# A nanobody against a DUF4440 protein

The target is a DUF4440 domain-containing protein from the Chryseobacterium group. Its binding site spans strands, helices and loops, mixing aromatic and aliphatic side chains with charged ones.

Target sequence: MGSIKLLDAYLQDNDEKIVDILQPDVSFGHSNGWIQSFEDFKKDFSSKKVTYREIQQTELSEIKKYKNTVSIRRKIKVSGTYKNQDFEMKLALLEIWIRKNAVWKLWSRQSVEIKP

Starting nanobody sequence: EVQLVESGGGLVQPGRSLTLSCAASGFTVSDGYMGWYRQAPGKQRELVALISSASIFYADSVKGRFTISRDNAKNSIYLQMNSLRPEDTALYYCAKFEVLPFLDLRDVNNYWGQGTQVTVSS

This is the structural model for those sequences.
Amino acid sequence: MGSIKLLDAYLQDNDEKIVDILQPDVSFGHSNGWIQSFEDFKKDFSSKKVTYREIQQTELSEIKKYKNTVSIRRKIKVSGTYKNQDFEMKLALLEIWIRKNAVWKLWSRQSVEIKP
Amino acid sequence: EVQLVESGGGLVQPGRSLTLSCAASGFTVSDGYMGWYRQAPGKQRELVALISSASIFYADSVKGRFTISRDNAKNSIYLQMNSLRPEDTALYYCAKFEVLPFLDLRDVNNYWGQGTQVTVSS
């Protein structure tokens, strides 16, 4: 899926083009139970509080396709800087992509931190 | 030193209201993500509400009844709890989140208050 590589690259580069691959009703679920809306994501992303050094996919464990819908389970390793402090984390992701008008866009993501 | 001090808990009858307060020191409440958790006896801690400069979130169980707010001049956040039910009985914690808001907000907070008890009973 070429759009997955674009998502990770746009996040890593703080590239505003990320909004072009998101549904207007996308949501991001976090480990703490927060469901972040599209509008919340855009405000947080444009604040540039986080600088990513590397986002690396470490595992692609499941791809399920049904018509215009794809469900993906994958793991990523992330490093970067938040408020001038280095961080690393590993995430397990469930991502739902839908295709409308020949364009694949992220519709939902749930993440959970994998702790050592 | 970061400190969070909750207040405003108590015993109230069903249908009544309470306002919880969380006074913060050692950081500016407008700069981060803060929220309220609650834990009933024998239950897991659950996120009730979250606030940041751009975002407000409520758990489904409290939507329409609870309101989170921020007063930057007092460096505090509040939880207005209306139409209280016995199921809202819990120890309520103020929390400051260490966060990556668009990848994942970790479930482990570096900073918690001591909690304030809310008991809803006749």

Numbering runs sequentially along each chain, without an antibody scheme. Initially, the binder's CDR3 loop makes most of the contacts, while CDR1, CDR2 and framework residues gather around target Trp34. All structures and outcomes here are computed, and none has been checked by experiment. Each mutant is compared with the parent sequence, meaning the best design so far, and every mutation is in the binder.

## CDR3 and the neighboring CDR2

Is there any predicted binding benefit from changing phenylalanine 57 to histidine and leucine 103 to arginine?

Result: None. The pair is a predicted liability and is dropped. In the parent, CDR2's Phe57 rests on target Trp34 and Ile35, and CDR3's Leu103 on target Tyr52, Val78 and Leu91. Polar replacements plausibly suit these greasy surfaces poorly, but the mutant cannot be placed reliably, and neither mutation can be blamed alone.

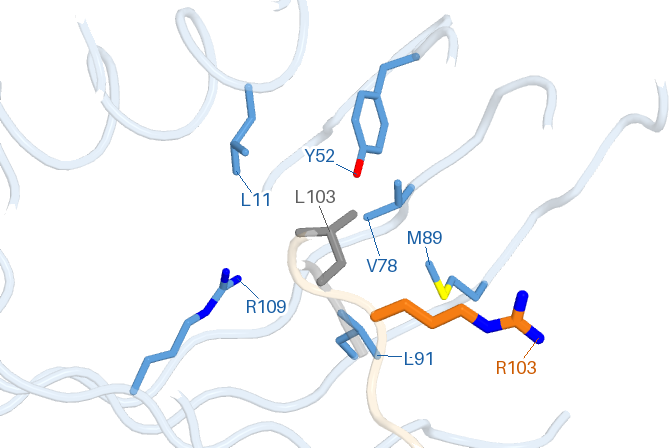
Leucine 103 to arginine, with the old side chain gray, the new one orange and target residues, including Tyr52, Val78 and Leu91, blue. These views use one predicted model apiece and draw its polar contacts as dashes; the discussion ignores those that don't recur across predictions.

How would asparagine 109 to tyrosine change the binder's modelled engagement with the target?

Result: It greatly strengthens predicted engagement, and this mutant becomes the parent sequence. In CDR3, Asn109 has no stable partner, whereas tyrosine reaches target Tyr82, probably a favorable meeting of rings. The binder also shifts, with its Glu98 hydrogen bonding to target Tyr82 and its Phe102 leaving target Asp44 and Phe45, so the benefit may extend beyond the new ring.

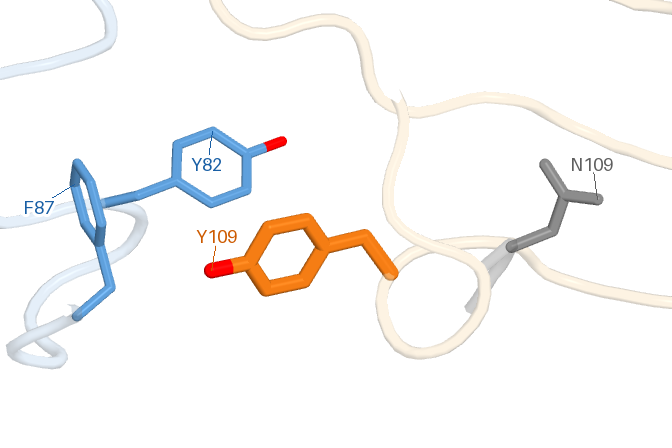
Asparagine 109 to tyrosine near target Tyr82 and Phe87, with the old binder laid onto the new pose.

True or false: phenylalanine 102 to methionine would cost the binder some predicted binding.

Result: False; it gains predicted binding, and the mutation is carried forward. This CDR3 position now occupies a pocket formed by target Leu7, Leu11, Phe28, Phe41 and Arg109. Methionine keeps those contacts and the backbone hydrogen bond to target Arg109, while giving up target Ile18. Its flexible chain may fit more comfortably than a rigid ring.

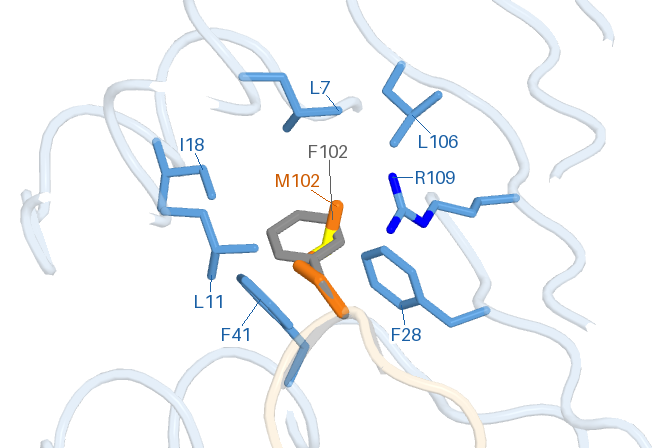
Phenylalanine 102 to methionine among target Leu7, Leu11, Ile18, Phe28 and Phe41.

Relative to the parent sequence, would alanine 54 to serine be expected to raise or lower binding?

Result: Neither; predicted binding is about the same, so alanine stays. CDR2's Ala54 only grazes target Ser37, Glu39 and Asp40. Serine adds hydrogen bonds to target Ser37 and Asp40, but these may merely replace bonds to water.

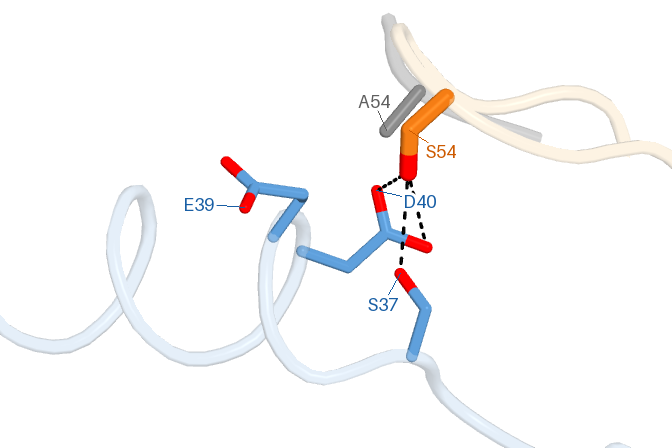
Alanine 54 to serine beside target Ser37, Glu39 and Asp40.

Would alanine 54 to valine plus tyrosine 109 to lysine leave predicted binding any different?

Result: Yes, it is predicted to be far weaker, and the parent stands. Valine settles against target Glu39, Asp40 and Lys43, but lysine loses the contact with target Tyr82 and finds no lasting substitute. Given tyrosine's earlier benefit, its removal is the likelier cause, though valine may contribute.

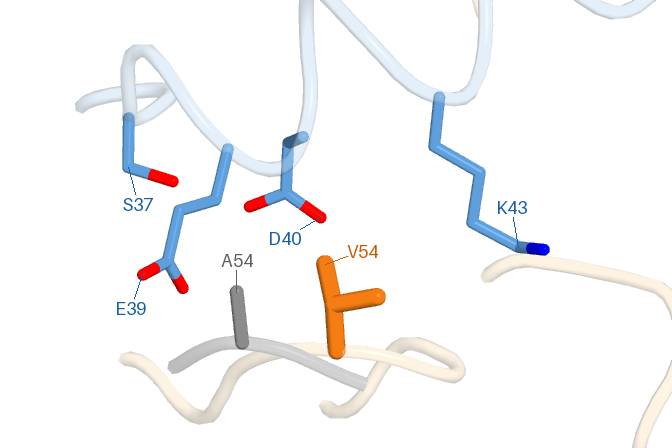
Alanine 54 to valine beside target Glu39, Asp40 and Lys43.

Claim: the mutant with methionine 102 to phenylalanine and arginine 106 to leucine is a better predicted binder than the parent. Agree or disagree?

Result: Disagree; it is predicted to bind worse and is set aside. Phenylalanine returns to the pocket where methionine was preferred. Further along CDR3, leucine touches target Tyr82 and Met89 but lacks arginine's salt bridge to target Glu113 and hydrogen bond to the target's Glu88 backbone. Both mutations may carry a cost.

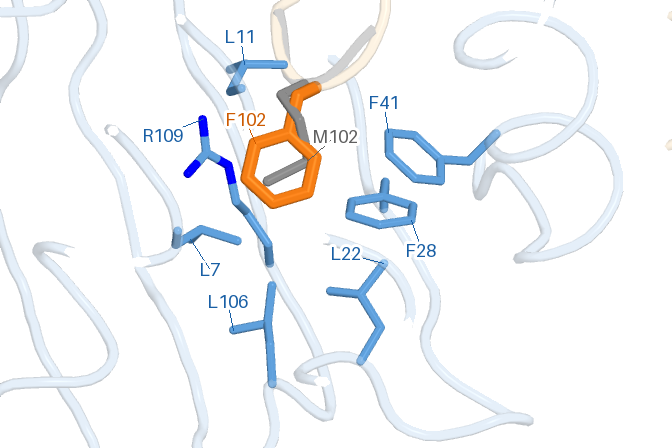
Methionine 102 to phenylalanine among target Leu7, Leu11, Leu22, Phe28 and Phe41.

Is any binding benefit expected from phenylalanine 57 to valine together with arginine 106 to tryptophan?

Result: None. The pair is a large predicted liability and is not kept. Phe57 lies against target Gly33 and Trp34, while valine scarcely reaches that tryptophan. The new Trp106 spreads over target Tyr82, Gln85, Phe87 and Met89 but forfeits arginine's polar bonds. The added packing apparently cannot offset the losses, whose separate costs are unknown.

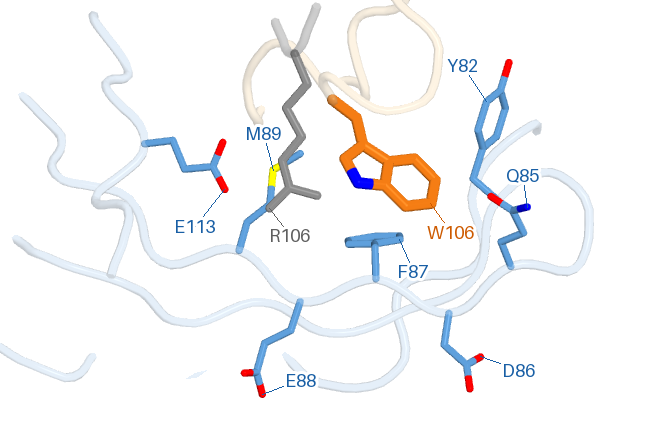
Arginine 106 to tryptophan near target Tyr82, Phe87, Met89 and Glu113.

How would aspartate 104 to tyrosine change modelled engagement?

Result: It weakens predicted engagement, so aspartate remains. CDR3's Asp104 hydrogen bonds to target Ser31 and to the target backbone at Ser31 and Glu113. Tyrosine trades these for packing against target His30 and Asn32 and a bond from its own backbone to that histidine. A compact carboxylate seems better matched to this cluster of hydrogen bond donors.

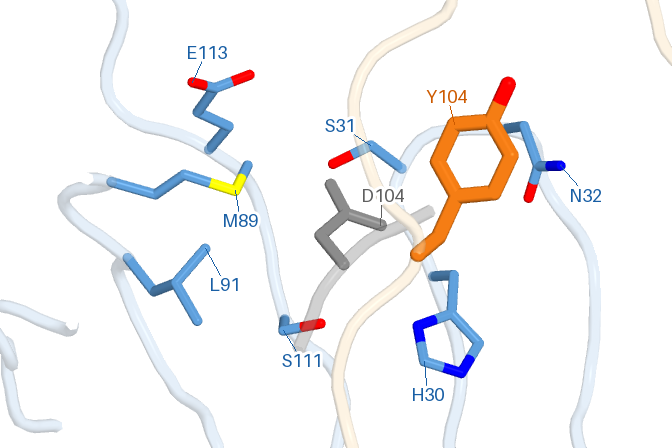
Aspartate 104 to tyrosine near target His30, Ser31, Asn32 and Glu113.

## Around target Trp34

True or false: leucine 50 to phenylalanine would cost some predicted binding.

Result: True, binding is lost in the prediction, and the parent is retained. Both side chains at this CDR2 position contact target Trp34, so the contacts do not explain the loss. The larger ring may crowd its neighbors.

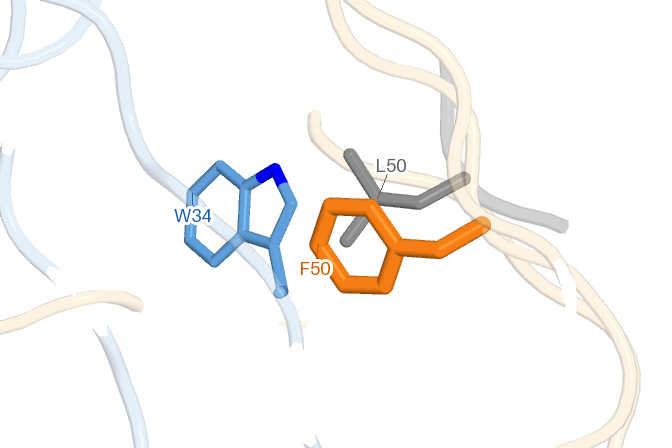
Leucine 50 to phenylalanine beside target Trp34.

Would leucine 50 to valine with tyrosine 111 to aspartate be expected to raise or lower binding?

Result: Raise it, according to the prediction, and both mutations enter the parent sequence. The smaller valine still meets target Trp34. In CDR3, Tyr111's hydrogen bond to target Lys83 disappears, and aspartate takes no steady partner. Elsewhere, binder Leu103 gains contact with target Leu91, and binder Leu105 with target Asn32. The binder may seat more easily, but neither mutation can take the credit alone.

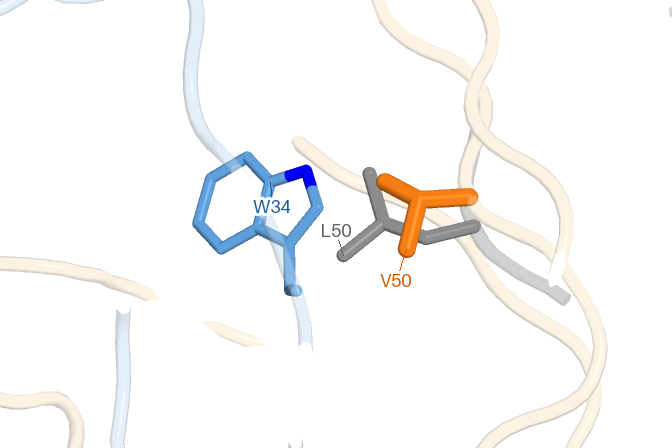
Leucine 50 to valine beside target Trp34.

Would valine 99 to glutamate be expected to make the binder hold the target any differently?

Result: Yes, far more weakly as modelled, so valine stays. CDR3's Val99 nestles against target His30 and Trp34, and its backbone hydrogen bonds to target Lys49. Glutamate exchanges all of this for a salt bridge with that lysine, which apparently cannot repay the lost packing and backbone bond.

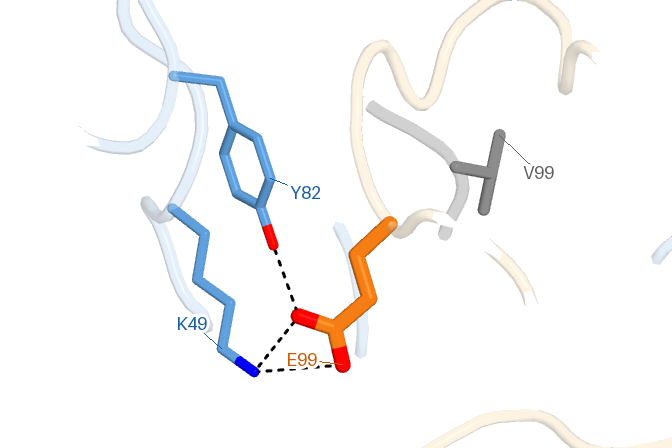
Valine 99 to glutamate near target Lys49 and Tyr82, with the old binder laid onto the new pose.

Claim: the phenylalanine 57 to lysine mutant is a better predicted binder than the parent. Agree or disagree?

Result: Disagree; its predicted binding is far worse, and it is dropped. Phenylalanine covers target Gly33, Trp34 and Ile35, whereas lysine touches only the tryptophan. A slender, charged chain is probably a poor substitute for a flat ring on this strand.

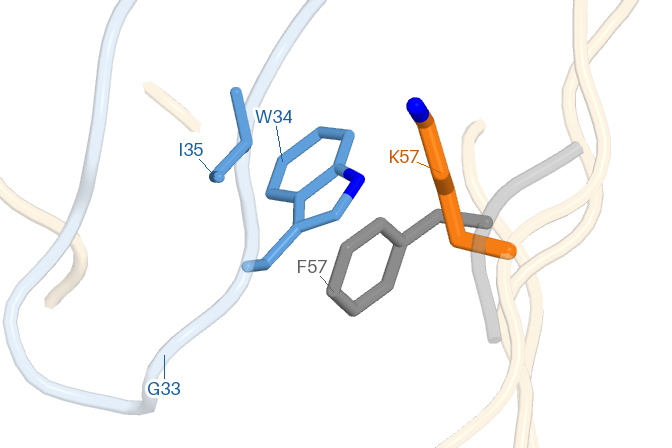
Phenylalanine 57 to lysine beside target Gly33, Trp34 and Ile35.

Does valine 99 to leucine bring any predicted binding benefit?

Result: None. It is a large predicted liability, and the parent stands. Leucine keeps target Trp34 but loses target His30 and the backbone bond to target Lys49. Binder Tyr33 also loses its hydrogen bonds to target Gln36 and Asp44. Since glutamate fares badly too, this position seems to need valine's short, branched shape, and hydrophobicity alone is not enough.

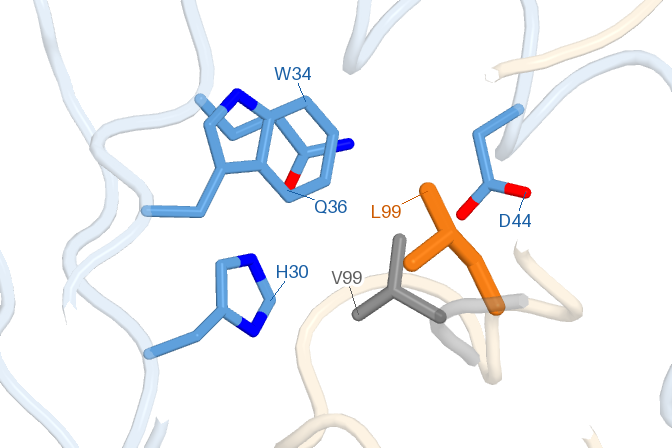
Valine 99 to leucine near target His30, Trp34, Gln36 and Asp44.

## The CDR3 tip

How would leucine 100 to tryptophan change modelled engagement?

Result: It weakens predicted engagement, so leucine is kept. Both residues lie against target Val50, Tyr82 and Phe87, and tryptophan also reaches target Met89. However, binder Leu103 loses target Leu91, and binder Leu105 loses target Asn32, suggesting that the extra bulk unsettles the loop.

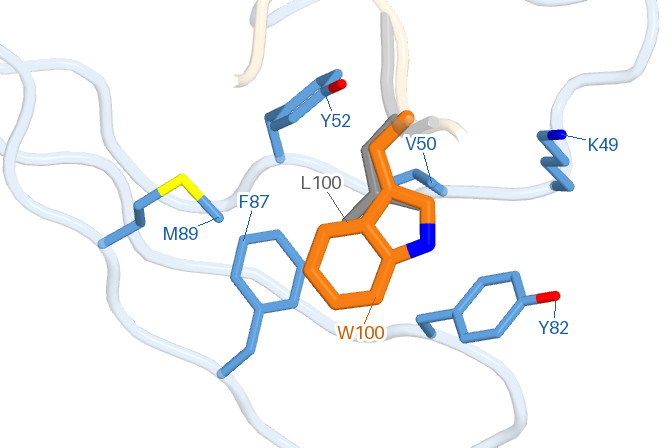
Leucine 100 to tryptophan among target Val50, Tyr82, Phe87 and Met89.

True or false: methionine 102 to phenylalanine, on its own, would cost some predicted binding.

Result: True, predicted binding falls, and methionine remains. The ring retains methionine's pocket contacts and adds target Ile18, so no lost contact accounts for the decline. As in the opposite exchange, an adaptable fit seems to matter more than touching extra residues.

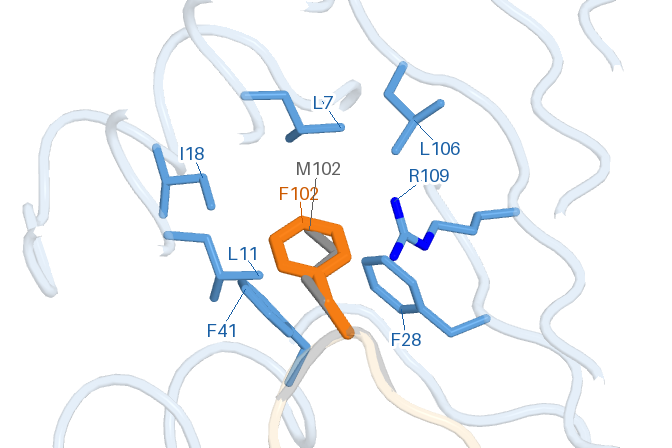
Methionine 102 to phenylalanine among target Leu7, Leu11, Ile18, Phe28 and Phe41.

## The target strand bearing Trp34

Relative to the parent sequence, would phenylalanine 57 to isoleucine be expected to raise or lower binding?

Result: Lower it sharply, by prediction, so the parent is unchanged. Isoleucine touches target Trp34 but misses target Gly33 and Ile35. In the binder's framework, Leu47 also loses target Trp34, and Tyr37 its hydrogen bond to target Asn32. Since isoleucine is hydrophobic too, the broad, flat shape of phenylalanine probably matters.

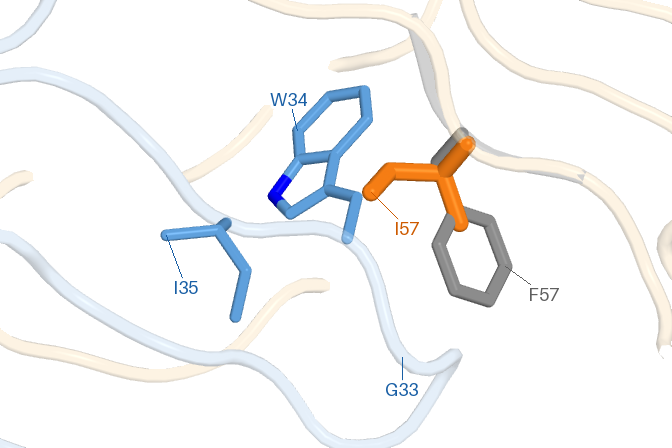
Phenylalanine 57 to isoleucine beside target Gly33, Trp34 and Ile35, with the old binder laid onto the new pose.

Would phenylalanine 97 to leucine leave predicted binding any different?

Result: No, it is essentially the same as modelled, and the mutation is not adopted. Either residue at this CDR3 position leans on target Trp34, so an aliphatic side chain appears to serve about as well as a ring.

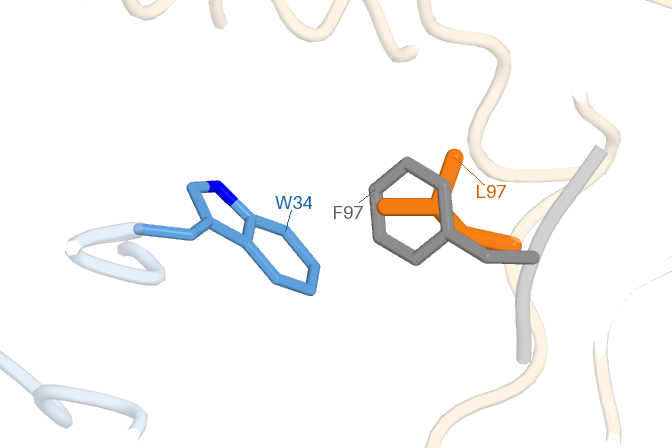
Phenylalanine 97 to leucine beside target Trp34.

## The whole interface

The best design in the series carries asparagine 109 to tyrosine, phenylalanine 102 to methionine, leucine 50 to valine and tyrosine 111 to aspartate. It is predicted to bind far better than the start, with a confidently modelled interface.

Final sequence: EVQLVESGGGLVQPGRSLTLSCAASGFTVSDGYMGWYRQAPGKQRELVAVISSASIFYADSVKGRFTISRDNAKNSIYLQMNSLRPEDTALYYCAKFEVLPMLDLRDVYNDWGQGTQVTVSS

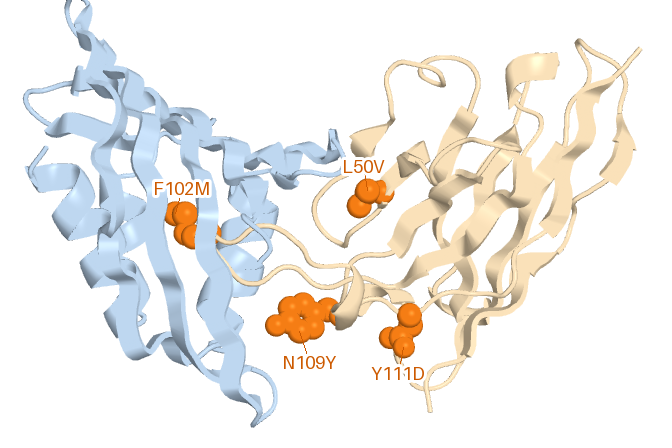
The final complex, with the target pale blue, the binder pale orange and side chains that differ from the start as orange spheres.

The predictions favor a CDR3 that fits the target's hydrophobic surfaces without overfilling them. That means flexible Met102 in the pocket by target Phe28 and Phe41, moderately sized Leu100 against target Phe87, and aromatic Tyr109 on target Tyr82. Polar anchoring comes from binder Asp104 at target Ser31. The binder's nonpolar Leu103 and its Arg106, paired with target Glu113, also look worth keeping, although each is changed only in double mutants.

Around target Trp34, the predictions favor a flat, nonpolar ring at binder position 57 and compact valine at 99. Valine at binder position 50 does well in company with Asp111, while 54 tolerates serine and 97 tolerates leucine. The predictions argue against charge at binder positions 57 and 99, extra bulk at 50, 99, 100, 102 and 104, and new contacts bought at the expense of well-fitted ones.